Researcher: The target is a VTC domain-containing protein from Bacteroidota: MTPNIFFEKIQEEVKLFEPITLAEMEGVKLMDRMDVKYLIPVNLLPNILADAKQYYKLLEIENQRICPYQTLYYDTEDLRLYHQHQVGKQNRYKVRSRNYVGSNLQFFEVKFKNNHGRTIKKRIKTNGINEPYLHDESSAFLSKISPLEPENLQGVMWVNYSRLTLVSKQSPERLTIDLELTFKNDSKEVQYAQIAIAEIKQEKVGASPILDILKKYQLKSGSISKYCFGIISLFEGVKQNNFKKHLKRISKTLHQYESFTANAIA

The starting nanobody is: EVQLVESGGGVVQPGGSLRLSCAASGFTFSKAGMAWYRQAAGIERELIASIFRSGEILYVDSVKGRFTISRDNSENTMYLQMNSLRAEDTGLYYCARMGYTINNRGYWGQGTLVTVSS

Where do they meet?

Modeller: Numbering each chain sequentially, without an antibody scheme, the binder's CDR2 covers target D78 and a helix bearing R80, H83, Q84 and V87. In CDR3, binder Y100 lies against target loop residues E77, L79 and F235. Every structure and binding outcome here is computed rather than measured. Each design modifies the template, the best so far, and only improvements carry forward.

Researcher: Is M98L+T101R likely to strengthen binding?

Modeller: Yes, likely. In CDR3, L98 keeps methionine's contact with target H83 and adds D78. R101 grazes target Q154 and D186, whereas threonine has no steady partner. Either mutation could be responsible, and both enter the template.

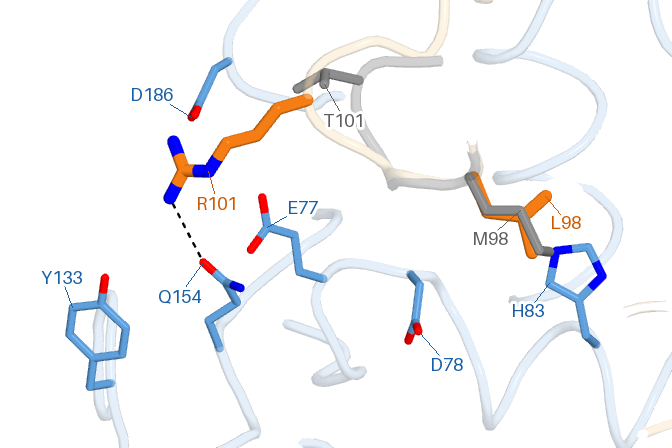
M98L+T101R near target D78, H83, Q154 and D186, with old side chains gray, new ones orange and target residues blue. In every panel, a dashed line is a polar contact in that particular model; a bond that most other predictions lack is treated as absent in the text.

Researcher: True or false: L58N+Y59Q would cost the binder some binding.

Modeller: True; a large loss is predicted. In CDR2, L58 rests against target H83, Q84 and V87, while Y59 brushes V87. The variant has no reliable pose, perhaps because polar amides cover this helical patch poorly.

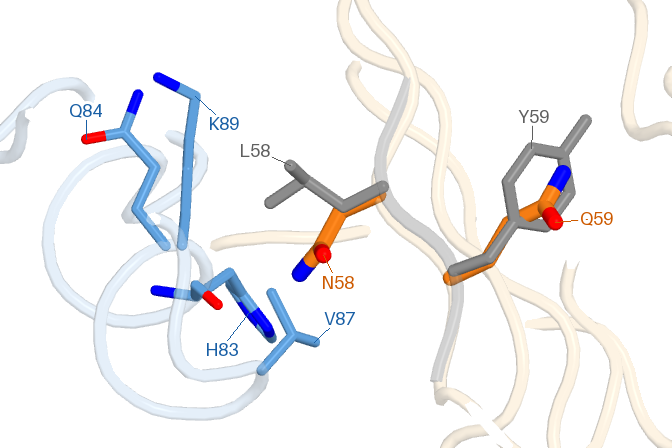
L58N+Y59Q laid onto the template's pose, near target H83, Q84 and V87.

Researcher: Does E56L+Y100N reduce binding?

Modeller: Yes, predicted binding falls sharply. Binder E56 in CDR2 forms a salt bridge with target R80 and a hydrogen bond to Q84, and binder Y100 lies against L79, V156 and F235. Removing both charge and ring leaves no convincing placement, and their effects can't be separated.

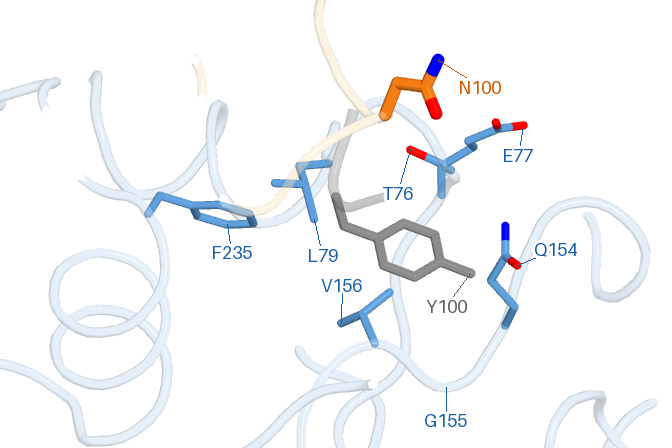
Y100N laid onto the template's pose, near target L79, V156 and F235.

Researcher: I'm thinking about L98H+Y100E. Worth it?

Modeller: Probably not; binding is predicted to fall steeply. L98 contacts target D78 and H83, close to where Y100 meets the target's hydrophobic L79 and F235. No dependable pose emerges; polar replacements, especially an acid near target E77, may suit this surface badly.

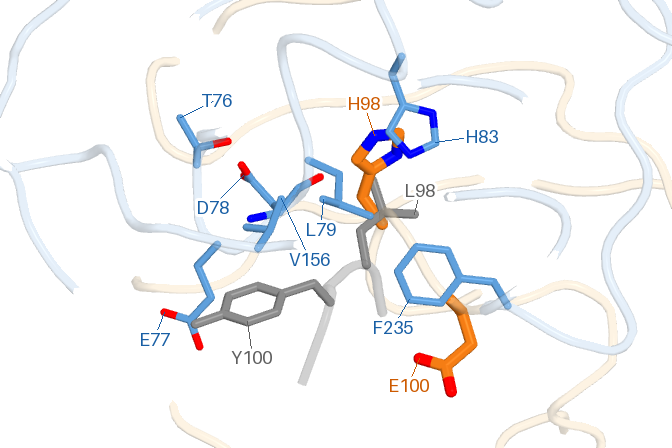
L98H+Y100E laid onto the template's pose, near target E77, D78, H83 and F235.

Researcher: Is binding better after F52Y, or not?

Modeller: Not. It's predicted to be much worse. F52 in CDR2 nestles against target D78, R80 and H83. Tyrosine adds only a hydroxyl, yet the pose becomes uncertain, suggesting that group is hard to fit or bury here.

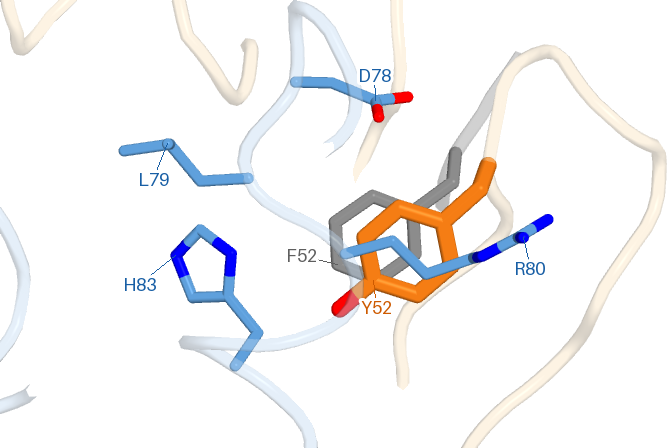
F52Y beside target D78, R80 and H83.

Researcher: How's binding affected by F52H+S54E?

Modeller: Very negatively, in the prediction. H52 keeps phenylalanine's neighbours and hydrogen-bonds to target D78. Where S54 simply touches target R80, E54 forms a salt bridge and also hydrogen-bonds to N152. These contacts don't explain the loss, though the binder also shifts position.

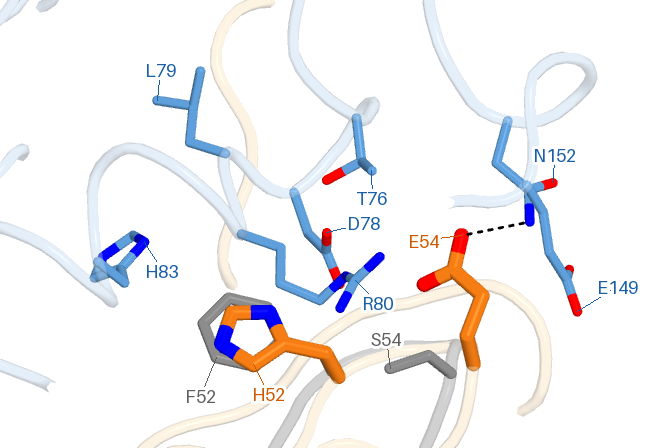
F52H+S54E beside target D78, R80, H83 and N152.

Researcher: Is F52Y+N103G likely to strengthen binding?

Modeller: No, it probably weakens it greatly. N103 in CDR3 has no lasting target contact, and the variant can't be placed reliably. Disturbing F52's fit against target D78, R80 and H83 could suffice, since F52Y alone fares similarly.

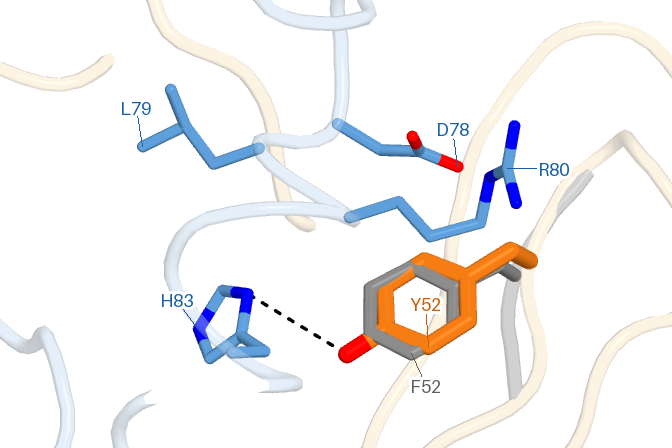
F52Y with target D78, L79, R80 and H83.

Researcher: True or false: G106P would cost some binding.

Modeller: False; it gains predicted binding and joins the template. This CDR3 glycine has no steady contact, and proline only skims target E236, but the pose moves. Binder Y37 now meets target G237, and binder E56 and R97 form salt bridges with target K89 and E77, respectively. Binder Y100 loses target V156 and its backbone bond with E77. Proline restricts the backbone, which may favor this arrangement.

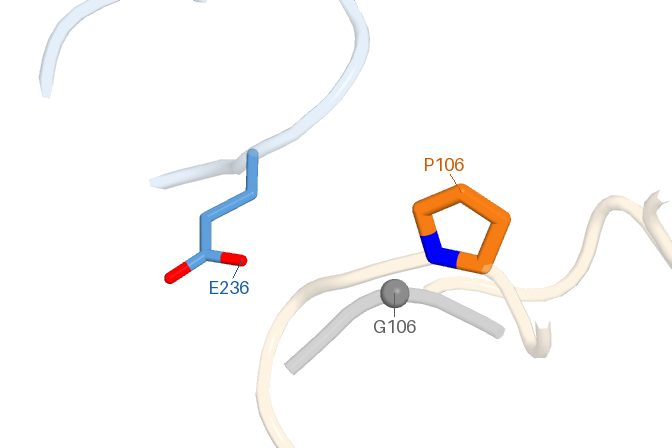
G106P beside target E236.

Researcher: Does Y100S+R101Q reduce binding?

Modeller: Yes, it's expected to. Y100 now lies against target D78, L79, F235 and V238 and hydrogen-bonds to H83. Serine keeps only F235 of these, while regaining the backbone bond with E77. Q101 trades arginine's faint touch on target Q154 for a hydrogen bond to E77. Those bonds may not repay the lost ring, and binder Y37 and N104 lose contacts too.

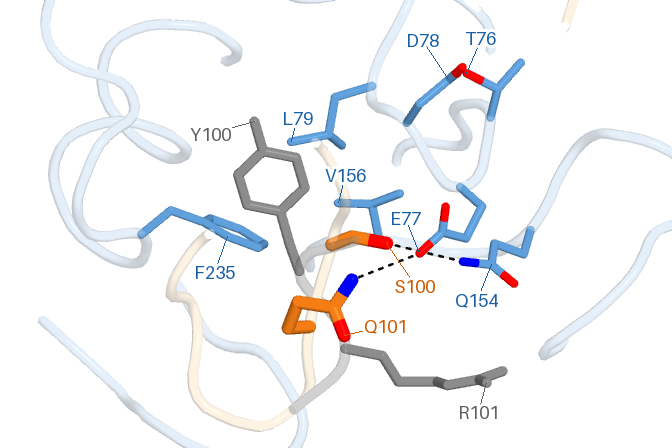
Y100S+R101Q near target E77, L79, Q154 and F235.

Researcher: What about R53K+G99N? Worth it?

Modeller: Probably, yes. A gain in binding is predicted. K53 in CDR2 preserves the backbone hydrogen bond to target D78, while N99 in CDR3 settles against target E77, which glycine scarcely reaches. Binder Y100 gains hydrogen bonds to the target backbone at E77 and G237, and R101 gains one at D75, although binder R97 loses its salt bridge. CDR3 may be seated better, but neither mutation is isolated. Both carry forward.

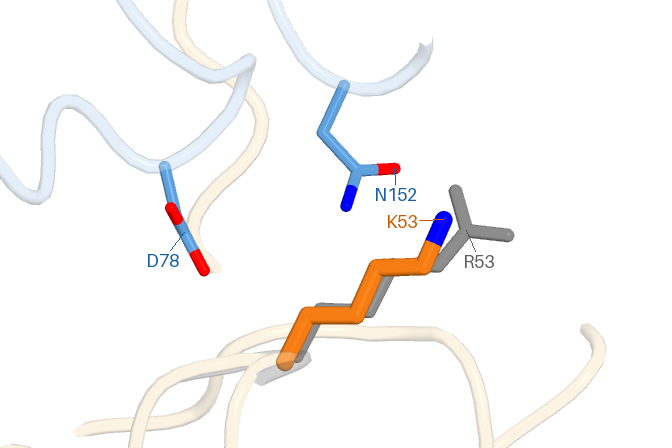
R53K near target D78 and N152.

Researcher: Is binding better after Y100E, or not?

Modeller: Not; the prediction is far worse. Tyrosine's packing against target L79, F235 and V238 disappears, along with its hydrogen bonds. Glutamate instead sits against target E77, so charge repulsion plausibly compounds the lost hydrophobic contact.

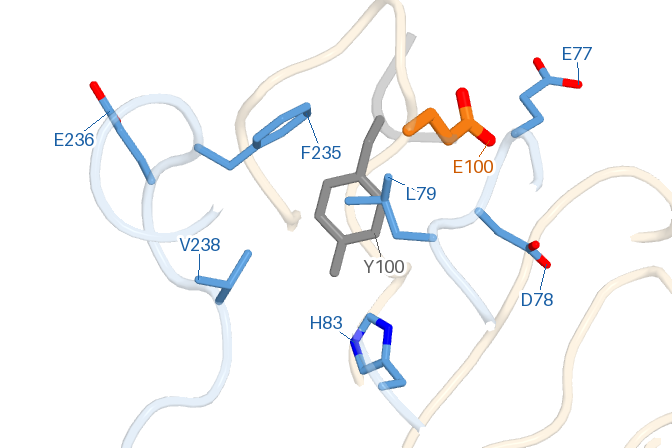
Y100E among target E77, L79, F235 and V238.

Researcher: How's binding affected by Y100E+P106N?

Modeller: Negatively, by a wide predicted margin. N106 replaces proline's light contacts with hydrogen bonds to the target backbone at E236 and G237. However, E100 loses tyrosine's network and hardly reaches target E77. The new bonds apparently can't rescue Y100E.

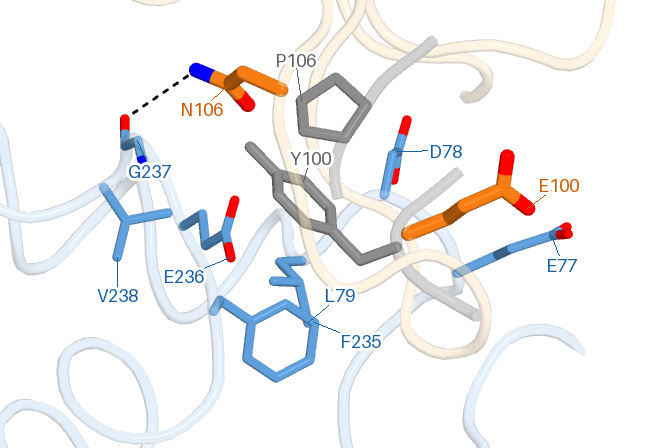
Y100E+P106N near target E77, F235, E236 and G237.

Researcher: Is E56D+P106K likely to strengthen binding?

Modeller: No, it probably weakens it severely. E56D shortens the acid reaching target R80, Q84 and K89, while P106K puts a flexible, charged residue near target E236 and G237. Without a trustworthy pose, this pair alone doesn't tell us which matters.

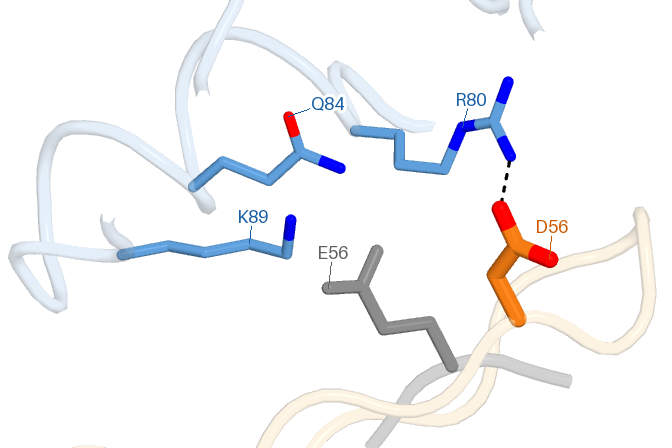
E56D beside target R80, Q84 and K89.

Researcher: True or false: F52E would cost some binding.

Modeller: True, much of the modelled binding is lost, and no pose is credible. The ring against target D78, R80 and H83 becomes an acid. Any attraction to R80 presumably fails to offset lost packing and repulsion from D78.

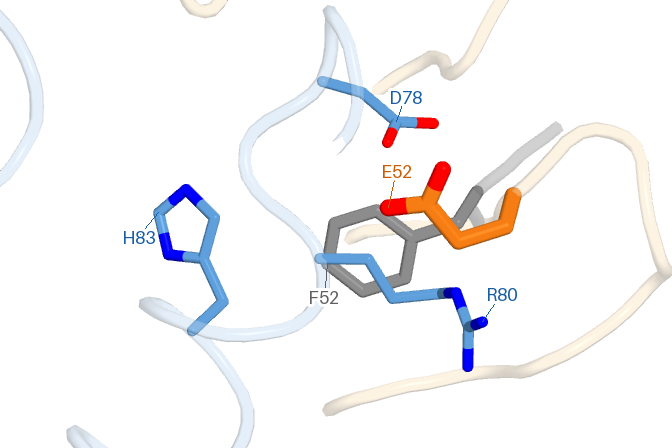
F52E laid onto the template's pose, near target D78, R80 and H83.

Researcher: Does G33A+K53Y reduce binding?

Modeller: Yes, a reduction is predicted. A33 in CDR1 meets target D78 more fully than glycine, but Y53 loses lysine's backbone bond to that residue. Binder S54 and R101 also lose contacts with target R80 and D75, respectively. Added bulk at either position may displace the loops.

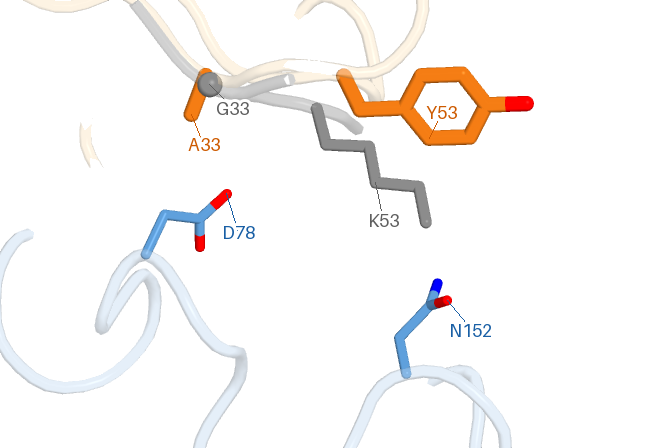
G33A+K53Y near target D78 and N152.

Researcher: I'm thinking about E56D alone. Worth it?

Modeller: Not for binding; essentially no change is expected, so the template keeps E56. Aspartate loses glutamate's packing but retains the salt bridge with target R80 and the hydrogen bond to Q84, suggesting those matter more than length. This implicates P106K, alone or in combination, in the earlier pair's loss.

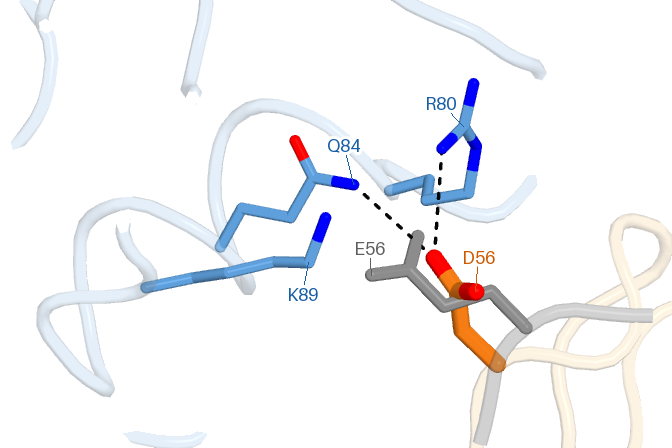
E56D with target R80, Q84 and K89.

Researcher: Which design is best overall?

Modeller: The one carrying R53K+M98L+G99N+T101R+G106P. It's predicted to bind far better than the start, with a confidently modelled interface: EVQLVESGGGVVQPGGSLRLSCAASGFTFSKAGMAWYRQAAGIERELIASIFKSGEILYVDSVKGRFTISRDNSENTMYLQMNSLRAEDTGLYYCARLNYRINNRPYWGQGTLVTVSS

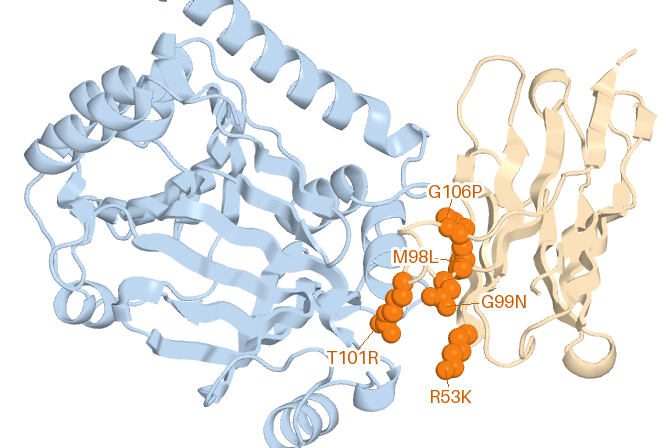
The final complex, with the target pale blue, the binder pale orange and side chains differing from the start as orange spheres.

Researcher: What does this target want from a binder?

Modeller: In CDR2, the predictions favor phenylalanine at 52 against target D78, R80 and H83, and an acid of either length at 56 facing target R80 and Q84. In CDR3, they favor tyrosine at 100, covering target L79, F235 and V238 while making hydrogen bonds, and proline at 106, probably for loop shape.

Paired mutations give less direct support to binder leucines at 58 and 98, K53 with its backbone bond to target D78, and N99 and R101 beside target E77.

The predictions argue against adding polarity at binder position 52, even one hydroxyl, and against small polar or acidic residues at 100. In these models, extra polar contacts don't compensate for giving up F52 or Y100.